Designing a minibinder against a Janibacter RNA methyltransferase

The binder covers a largely hydrophobic patch of beta strands and neighbouring loops, bordered by arginines, on an RNA methyltransferase from Janibacter. It is a helical minibinder of 93 residues that faces this surface mainly with its second and third helices.

Target sequence: MAIDEQLADRVRDALFARGIEWEERRMFGALIFLVGGSILMGVRGGGGLLVRVDPQEGERLLADAGRYYARVADMGGRGMGPSWLDVSPDAVEDETGLAHWIEACLRRAP

Starting binder sequence: DDEGERERYKRILKAVAELLLARAKRLKELVDRFGAPDSLRDLVELAIFFIESLMDYVDRHPYDDEIIEKVRDFAKYLDEFEREVEEWIRRNQ

Predicted complex (target, then binder):
């Protein structure tokens, strides 16, 4: 199943329902959503989200979210810190989960 | 043996991915040097993240045509992104 295309449509719908204008950019097989000239999140190739949140909120989300929601985006031992979280497809399977992460990303100020 | 050859070929693919990473990190140095806007700097950080994710993927998955194709695709993606960054620099000197 091409889950990343379906997830992208859900992100579009959620932004549209909130009256938010956005830009899309395809990059490295992911679809990147930008709001106000700043990266909001990306729908990764192969599923799931890469999200960008305020670092203090990222620390709280990781501590409170449990093991199935998100983890710090970290490759080769070079973590991107608590601002960048890798969110599993399971965490956004329903609309409540997706809304949670969209709103977390929107609360981050550049 | 076949398993030893597969492991050797995986190391080669990982080395190729490391070269892609070095190219992306050079783009970070360039955008930092020329004071690129936050959006472009963010995209460079994402490019680095995606290539680091590729290296992990190569490490965790069996050597096959899918890994080879994925590494090739990432090289193409990076070629495209490098052209965009270099064009921005040229226009904004």
């Amino acid at each position: 199943m091409a889950i990343d295309e379906q997830l992208a449509d859900r992100v579009r719908d959620a932004l549209f329902a909130r009256g938010i204008e956005w830009e899309e950019r395809r990059m490295f097989g992911a679809l990147i959503f930008l709001v106000g000239g700043s990266i909001l999140m990306g729908v990764r190739g192969g599923g799931g989200l890469l999200v960008r949140v305020d670092p203090q909120e990222g620390e709280r989300l990781l501590a409170d979210a449990g093991r199935y929601y998100a983890r710090v985006a970290d490759m080769g031992g070079r973590g991107m810190g608590p601002s960048w979280l890798d969110v599993s497809p399971d965490a956004v399977e329903d609309e409540t989960g997706l809304a949670h992460w969209i709103e977390a990303c929107l609360r981050r100020a550049p | 043996d076949d398993e030893g050859e597969r492991e050797r070929y995986k190391r080669i693919l990982k080395a190729v991915a490391e070269l892609l990473l070095a190219r992306a990190k050079r783009l970070k140095e360039l955008v930092d040097r020329f004071g690129a806007p936050d959006s472009l700097r963010d995209l460079v950080e994402l490019a680095i993240f995606f290539i680091e994710s590729l290296m992990d993927y190569v490490d965790r998955h069996p050597y096959d045509d899918e890994i080879i194709e994925k590494v090739r695709d990432f090289a193409k993606y990076l070629d495209e992104f490098e052209r965009e960054v270099e064009e921005w620099i040229r226009r904004n000197q």

All structures and outcomes here are computed predictions, assessed at the interface, rather than measurements. Each step mutates the parent, meaning the best binder so far, and is compared with it.

1. What happens when Leu43, in the binder's second helix, changes to Ala? The mutation is predicted to impair binding severely, so the parent stays. Leu43 lies against the target's Arg25, Met27 and Ile39, and a methyl group probably cannot fill that space. The mutant cannot be placed reliably on the target, leaving its contacts unknown.

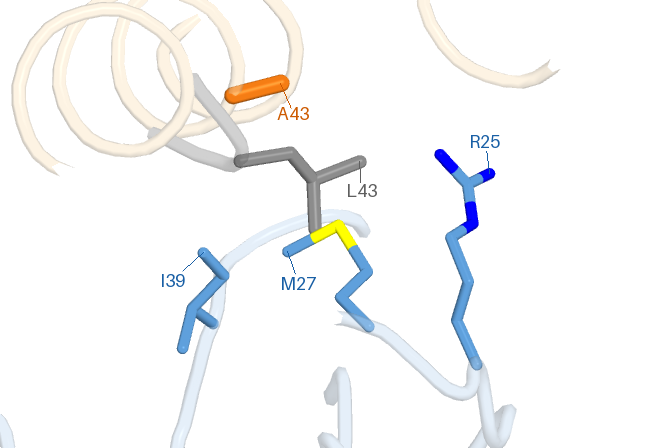
Leu43 to Ala beside target Arg25, Met27 and Ile39, with the old side chain gray, the new one orange and target residues blue. Each close-up shows one of several predicted models, with close polar atoms joined by dashes; the description keeps to bonds found in a majority of the models.

2. How does Leu46 to Trp, one turn along the same helix, fare? It is expected to reduce affinity and is dropped. The leucine sits among the target's Ile32, Ile39, Leu50 and Trp84. Tryptophan keeps these partners and adds Phe28, Ala30 and Gly42, but other contacts rearrange: binder Ile51 leaves target Phe28, and binder Glu52 leaves target Met75. The bulky ring may disturb the fit of its neighbours even as it touches more of the target.

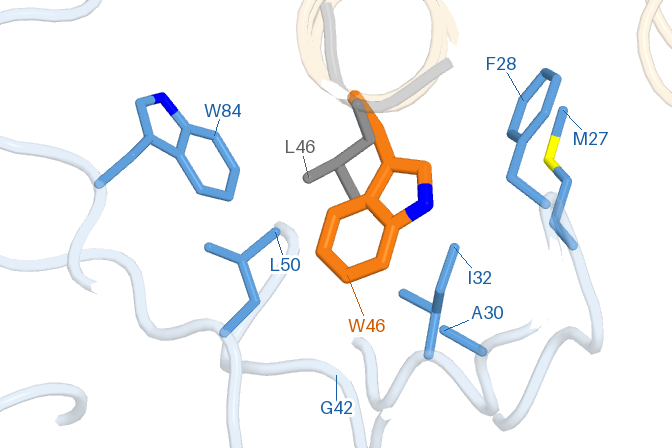
Leu46 to Trp, with target residues including Phe28, Ile32, Leu50 and Trp84.

3. What follows from pairing Phe50 to Leu with Asp56 to Ser in the second helix? Together they are predicted to improve binding, and this design becomes the parent. At binder position 50, leucine keeps target Phe28 and trades Ala30 and Ile32 for the target's own Leu50. Ser56 gives up the aspartate's contact with target Met75. Binder Leu43 and Leu46 now also reach Phe28, suggesting that the helix settles around that ring, though neither mutation can be credited alone.

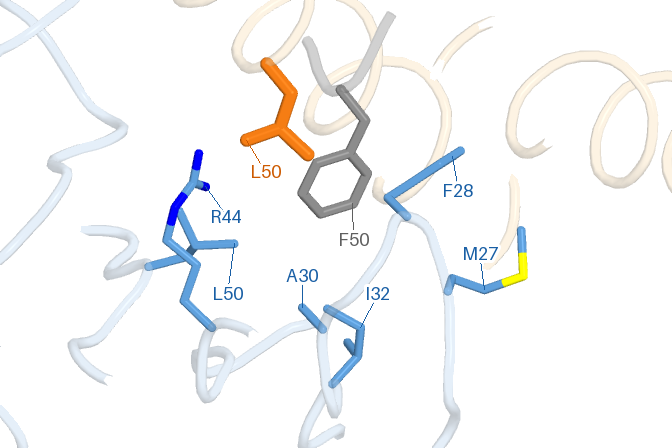
Phe50 to Leu, with target residues including Phe28, Ala30, Ile32 and Leu50.

4. How does the binder respond to Phe49 to Tyr in the second helix and Tyr77 to Leu in the third? Affinity is expected to be greatly reduced, and both are discarded. Residue 49 keeps target Ala73 but moves from Trp84 and Leu85 to Leu50 and Met75, while residue 77 keeps target Phe28 and swaps Gly29 for Met27. The binder also shifts. Placing a hydroxyl among nonpolar groups may be costly, but this step cannot separate the mutations.

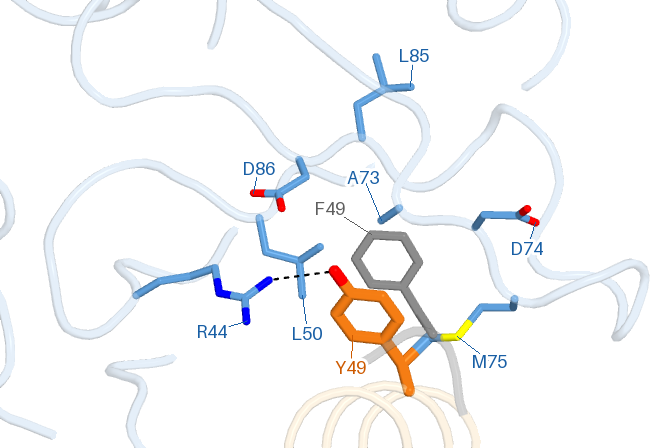
Phe49 to Tyr, with target residues including Leu50, Ala73, Met75 and Leu85.

5. What do Asp42 to Val and Leu46 to Ala, both in the second helix, do together? They are predicted to impair binding sharply, leaving the parent in place. Asp42 forms a salt bridge with target Arg52 and a hydrogen bond to the backbone of target Ile39, and valine can make neither. Ala46 loses the target's Phe28, Ile32 and Trp84, only grazing Ile39 as the binder moves. Either the polar loss or the hydrophobic loss could be responsible, or both.

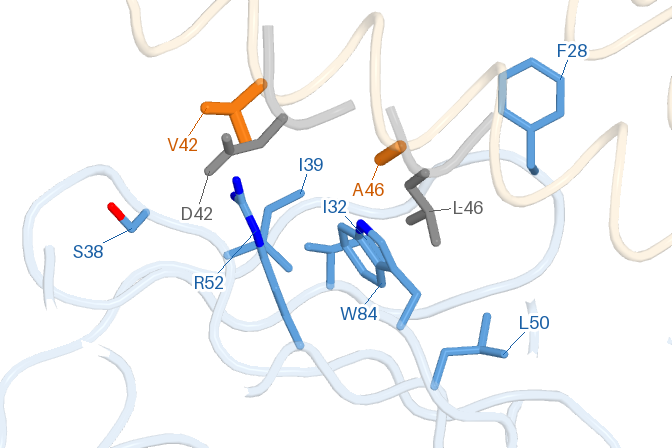
Asp42 to Val and Leu46 to Ala, with target residues including Phe28, Ile39, Arg52 and Trp84.

6. What is the effect of Asp38 to Ala with Phe49 to Leu, along the same helix? This pair is expected to enhance affinity and is carried forward. Residue 38 only brushes the target near Gly37, before and after. Leu49 keeps target Trp84 and exchanges Ala73 and Leu85 for Met80. The binder repositions, bringing its Leu50 against target Met75 and Met80. A smaller nonpolar side chain at 49 may let the helix nestle against these flexible methionines, although removing the charge at 38 could also contribute.

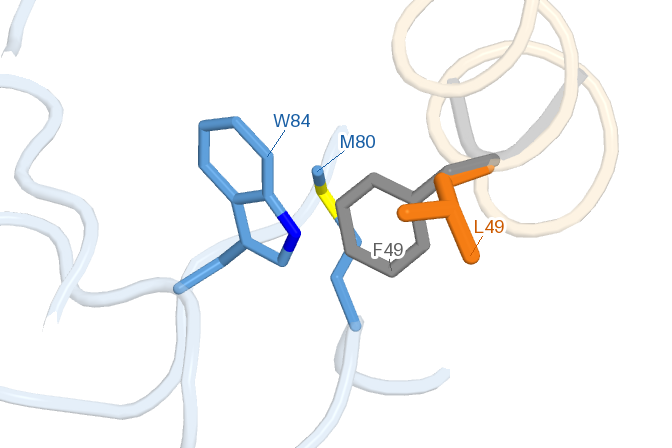
Phe49 to Leu beside target Met80 and Trp84, with the old binder overlaid on the new pose.

7. How do Leu46 to Ile and, in the third helix, Lys70 to His compare with the parent? They are predicted to impair binding and are not kept. Ile46 exchanges target Phe28 for Ile32, and His70 gains a hydrogen bond to the backbone of target Met1. Meanwhile the binder shifts, and its Leu50 loses target Met75 and Met80. Isoleucine branches closer to the backbone than leucine and may fit less well, but the histidine could equally drive the shift.

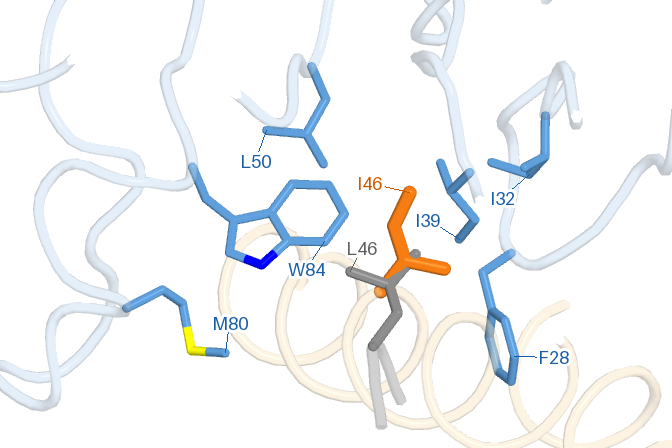
Leu46 to Ile, with target residues including Phe28, Ile32, Ile39 and Trp84.

8. What comes of Leu43 to Val plus Tyr57 to His in the second helix? Reduced affinity is expected, so the parent is retained. Valine still meets target Met27 and Phe28 but falls short of Ile32 and Ile39. His57 stays against target Gly76 and adds a hydrogen bond to the Met75 backbone. Taken with step 1, this suggests that position 43 needs leucine's reach, though the histidine's effect is not isolated.

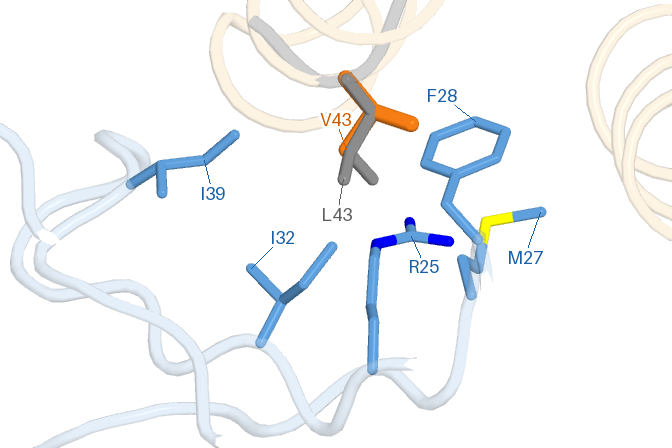
Leu43 to Val beside target Arg25, Met27, Phe28, Ile32 and Ile39.

9. Where does Leu54 to Phe in the second helix, combined with Tyr77 to Leu, leave the design? Predicted binding is essentially unchanged, and the parent stays. Either residue at 54 only skims target Met75. Leu77 moves from target Phe28 and Gly29 to Met27. Other contacts with Phe28 are lost too, perhaps offset as binder Asp73 reaches that ring and binder Glu80 forms a salt bridge with target Arg25. This hints that Tyr49 was the larger problem in step 4, although the parent there was different.

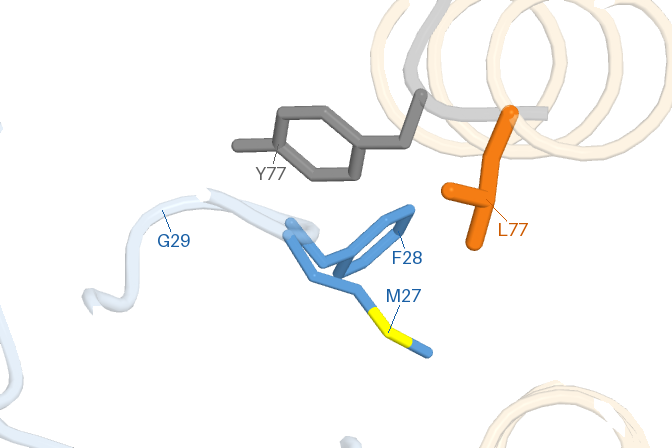
Tyr77 to Leu beside target Met27, Phe28 and Gly29.

10. What happens with Ser53 to Ala in the second helix and Lys70 to Ala in the third? The combination is predicted to impair binding and is set aside. Ser53 hydrogen-bonds to the backbone of the target loop at Met75, Gly77 and Arg78. Alanine, lacking the hydroxyl, merely rests against Met75, and binder Leu50 loses target Met75 and Met80. Since Lys70 hardly reached the target, the serine is the likelier source of the loss.

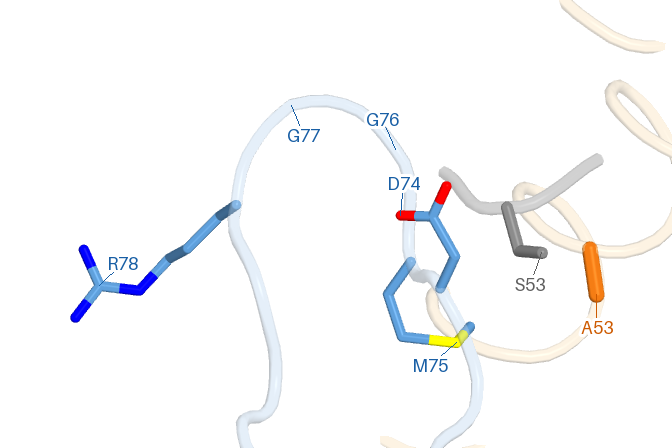
Ser53 to Ala beside the target stretch from Asp74 to Arg78.

11. How does Tyr77 to Asp, in the third helix, fare by itself? It is expected to enhance affinity and joins the parent. Tyrosine lay against target Phe28 and Gly29, whereas aspartate contacts Met27 and Phe28 and hydrogen-bonds to the Phe28 backbone. A short carboxylate is well suited to accepting a bond from a loop's backbone NH. That bond plausibly explains the gain, even though binder Leu46 and Phe81 lose touch with target Phe28.

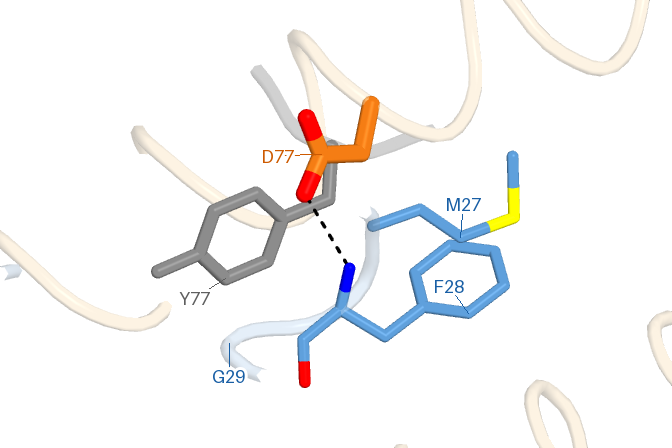
Tyr77 to Asp beside target Met27, Phe28 and Gly29.

12. What does Glu66 to Lys do in the third helix? Expected affinity stays about level, and the mutation is not adopted. Neither side chain makes lasting contact with the target, which probably explains why reversing the charge matters so little.

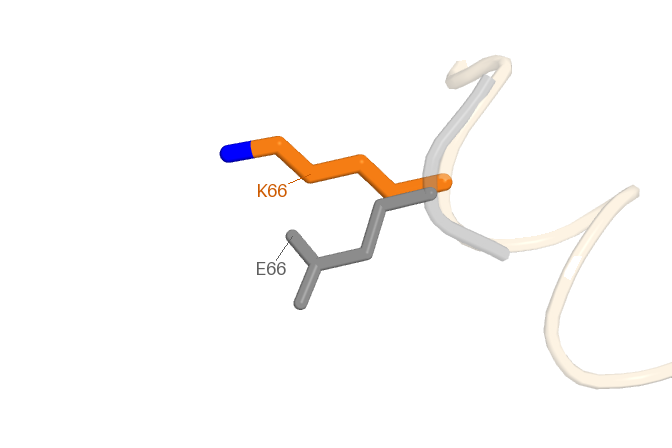
Glu66 to Lys, with no target residue near enough to show.

13. What results from Ser53 to Leu together with Tyr57 to Leu in the second helix? Binding is predicted to be impaired, so neither is kept. Leu53 loses the serine's hydrogen bonds to the target loop and only grazes target Ala73, while Leu57 no longer reaches target Gly76. The binder shifts, parting its Leu49 from target Met80 and its Leu50 from target Met75. As in step 10, the loop seems to prefer a small polar partner at 53, though a second mutation again clouds the comparison.

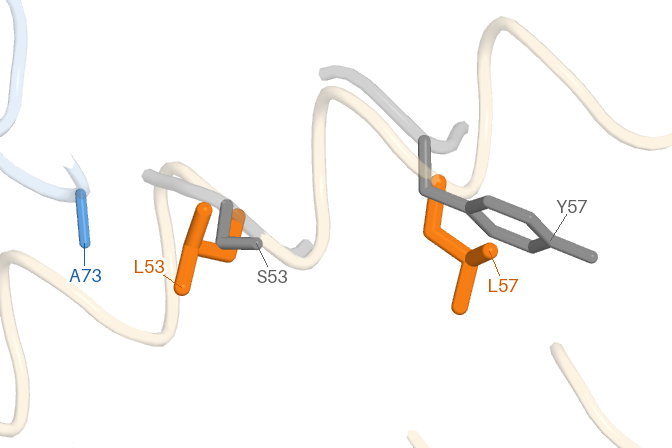
Ser53 to Leu and Tyr57 to Leu with target Ala73, the old binder overlaid on the new pose.

14. How does the design respond to Lys70 to Leu in the third helix? No appreciable change in binding is predicted, and the parent stands. Leucine makes fuller contact with target Met75 than lysine did, but binder Leu54 loses its own contact with that methionine. One hydrophobic contact may simply replace another.

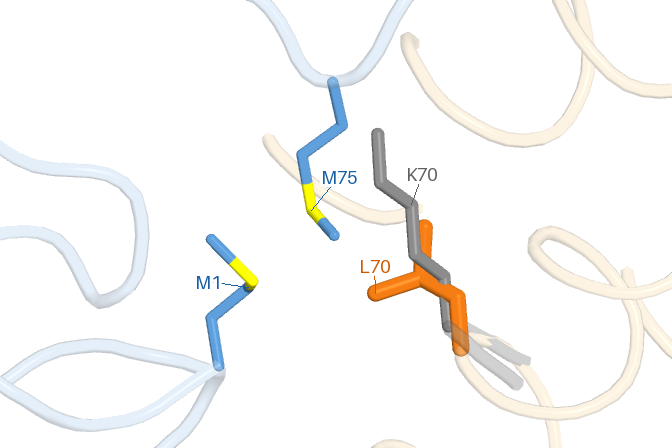
Lys70 to Leu beside target Met1 and Met75.

15. What if Lys28 to Arg, in the first helix, accompanies Glu66 to Lys? Affinity is expected to remain much the same, and the pair is left out. Neither position engages the target consistently, before or after. The first mutation preserves a positive charge, and the second already made little difference alone.

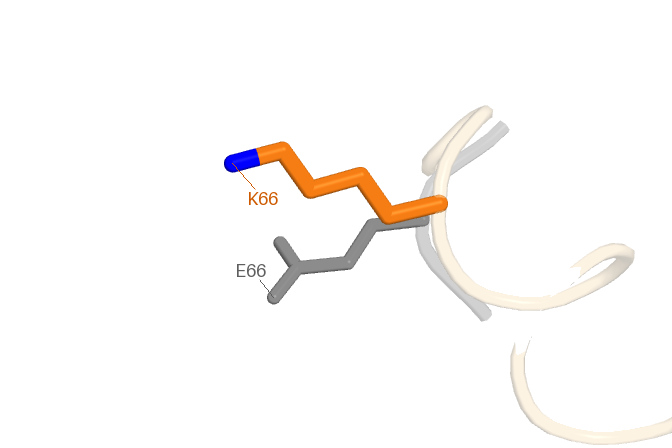
Glu66 to Lys, with no target residue within drawing range.

16. What is the effect of Asp2 to Asn at the start of the first helix? It leaves predicted binding about where it was, so the parent is unchanged. The mutation removes a negative charge, but neither residue has a stable partner on the target.

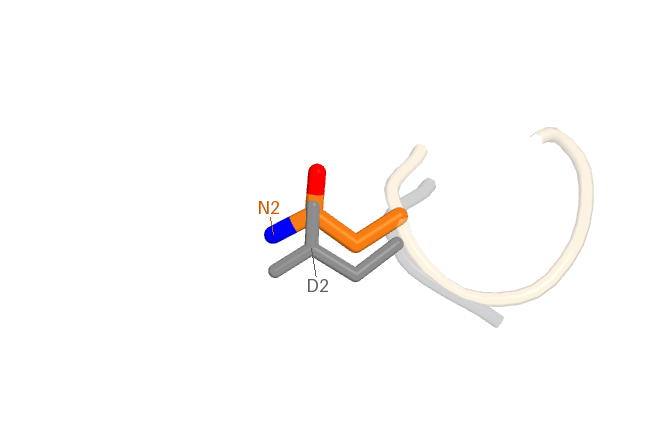
Asp2 to Asn, with no target residue close enough to appear.

The best design overall comes from step 11 and is predicted to bind far better than the starting binder. It carries Asp38 to Ala, Phe49 to Leu, Phe50 to Leu, Asp56 to Ser and Tyr77 to Asp.

Final binder sequence: DDEGERERYKRILKAVAELLLARAKRLKELVDRFGAPASLRDLVELAILLIESLMSYVDRHPYDDEIIEKVRDFAKDLDEFEREVEEWIRRNQ

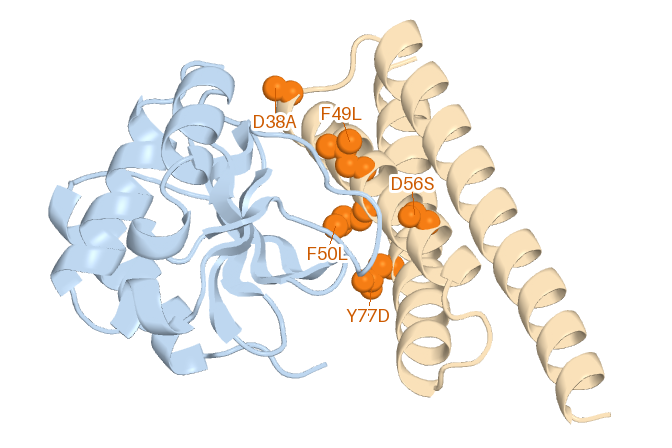
The whole final complex, with the target pale blue, the binder pale orange and side chains that differ from the start as orange spheres.

For this target, the predictions favor a second helix with leucines at 43, 46, 49 and 50. Leu43 and Leu46 cover the target's strands around Met27, Ile32, Ile39 and Trp84, while Leu49 and Leu50 extend the hydrophobic contact to its loop residues Phe28, Met75 and Met80. Binder Phe74 and Phe81 add nonpolar contact from the third helix.

Around this core, the predictions favor short polar side chains that bond to the target's backbone. Binder Asp42 bonds to target Ile39 and also pairs with Arg52, binder Ser53 holds the target loop from Met75 to Arg78, and binder Asp77 bonds to target Phe28. In the final model, binder Ser56 reaches the Arg78 backbone as well. Of these choices, only Asp77 is supported by an isolated mutation.

The predictions argue against shortening Leu43 or placing tryptophan at 46. With less certainty, because the mutations came in pairs, they also disfavor alanine or isoleucine at 46, tyrosine at 49 and nonpolar replacements for Asp42 or Ser53. The changes tried away from the interface, at binder positions 2, 28 and 66, offer no clear predicted gain.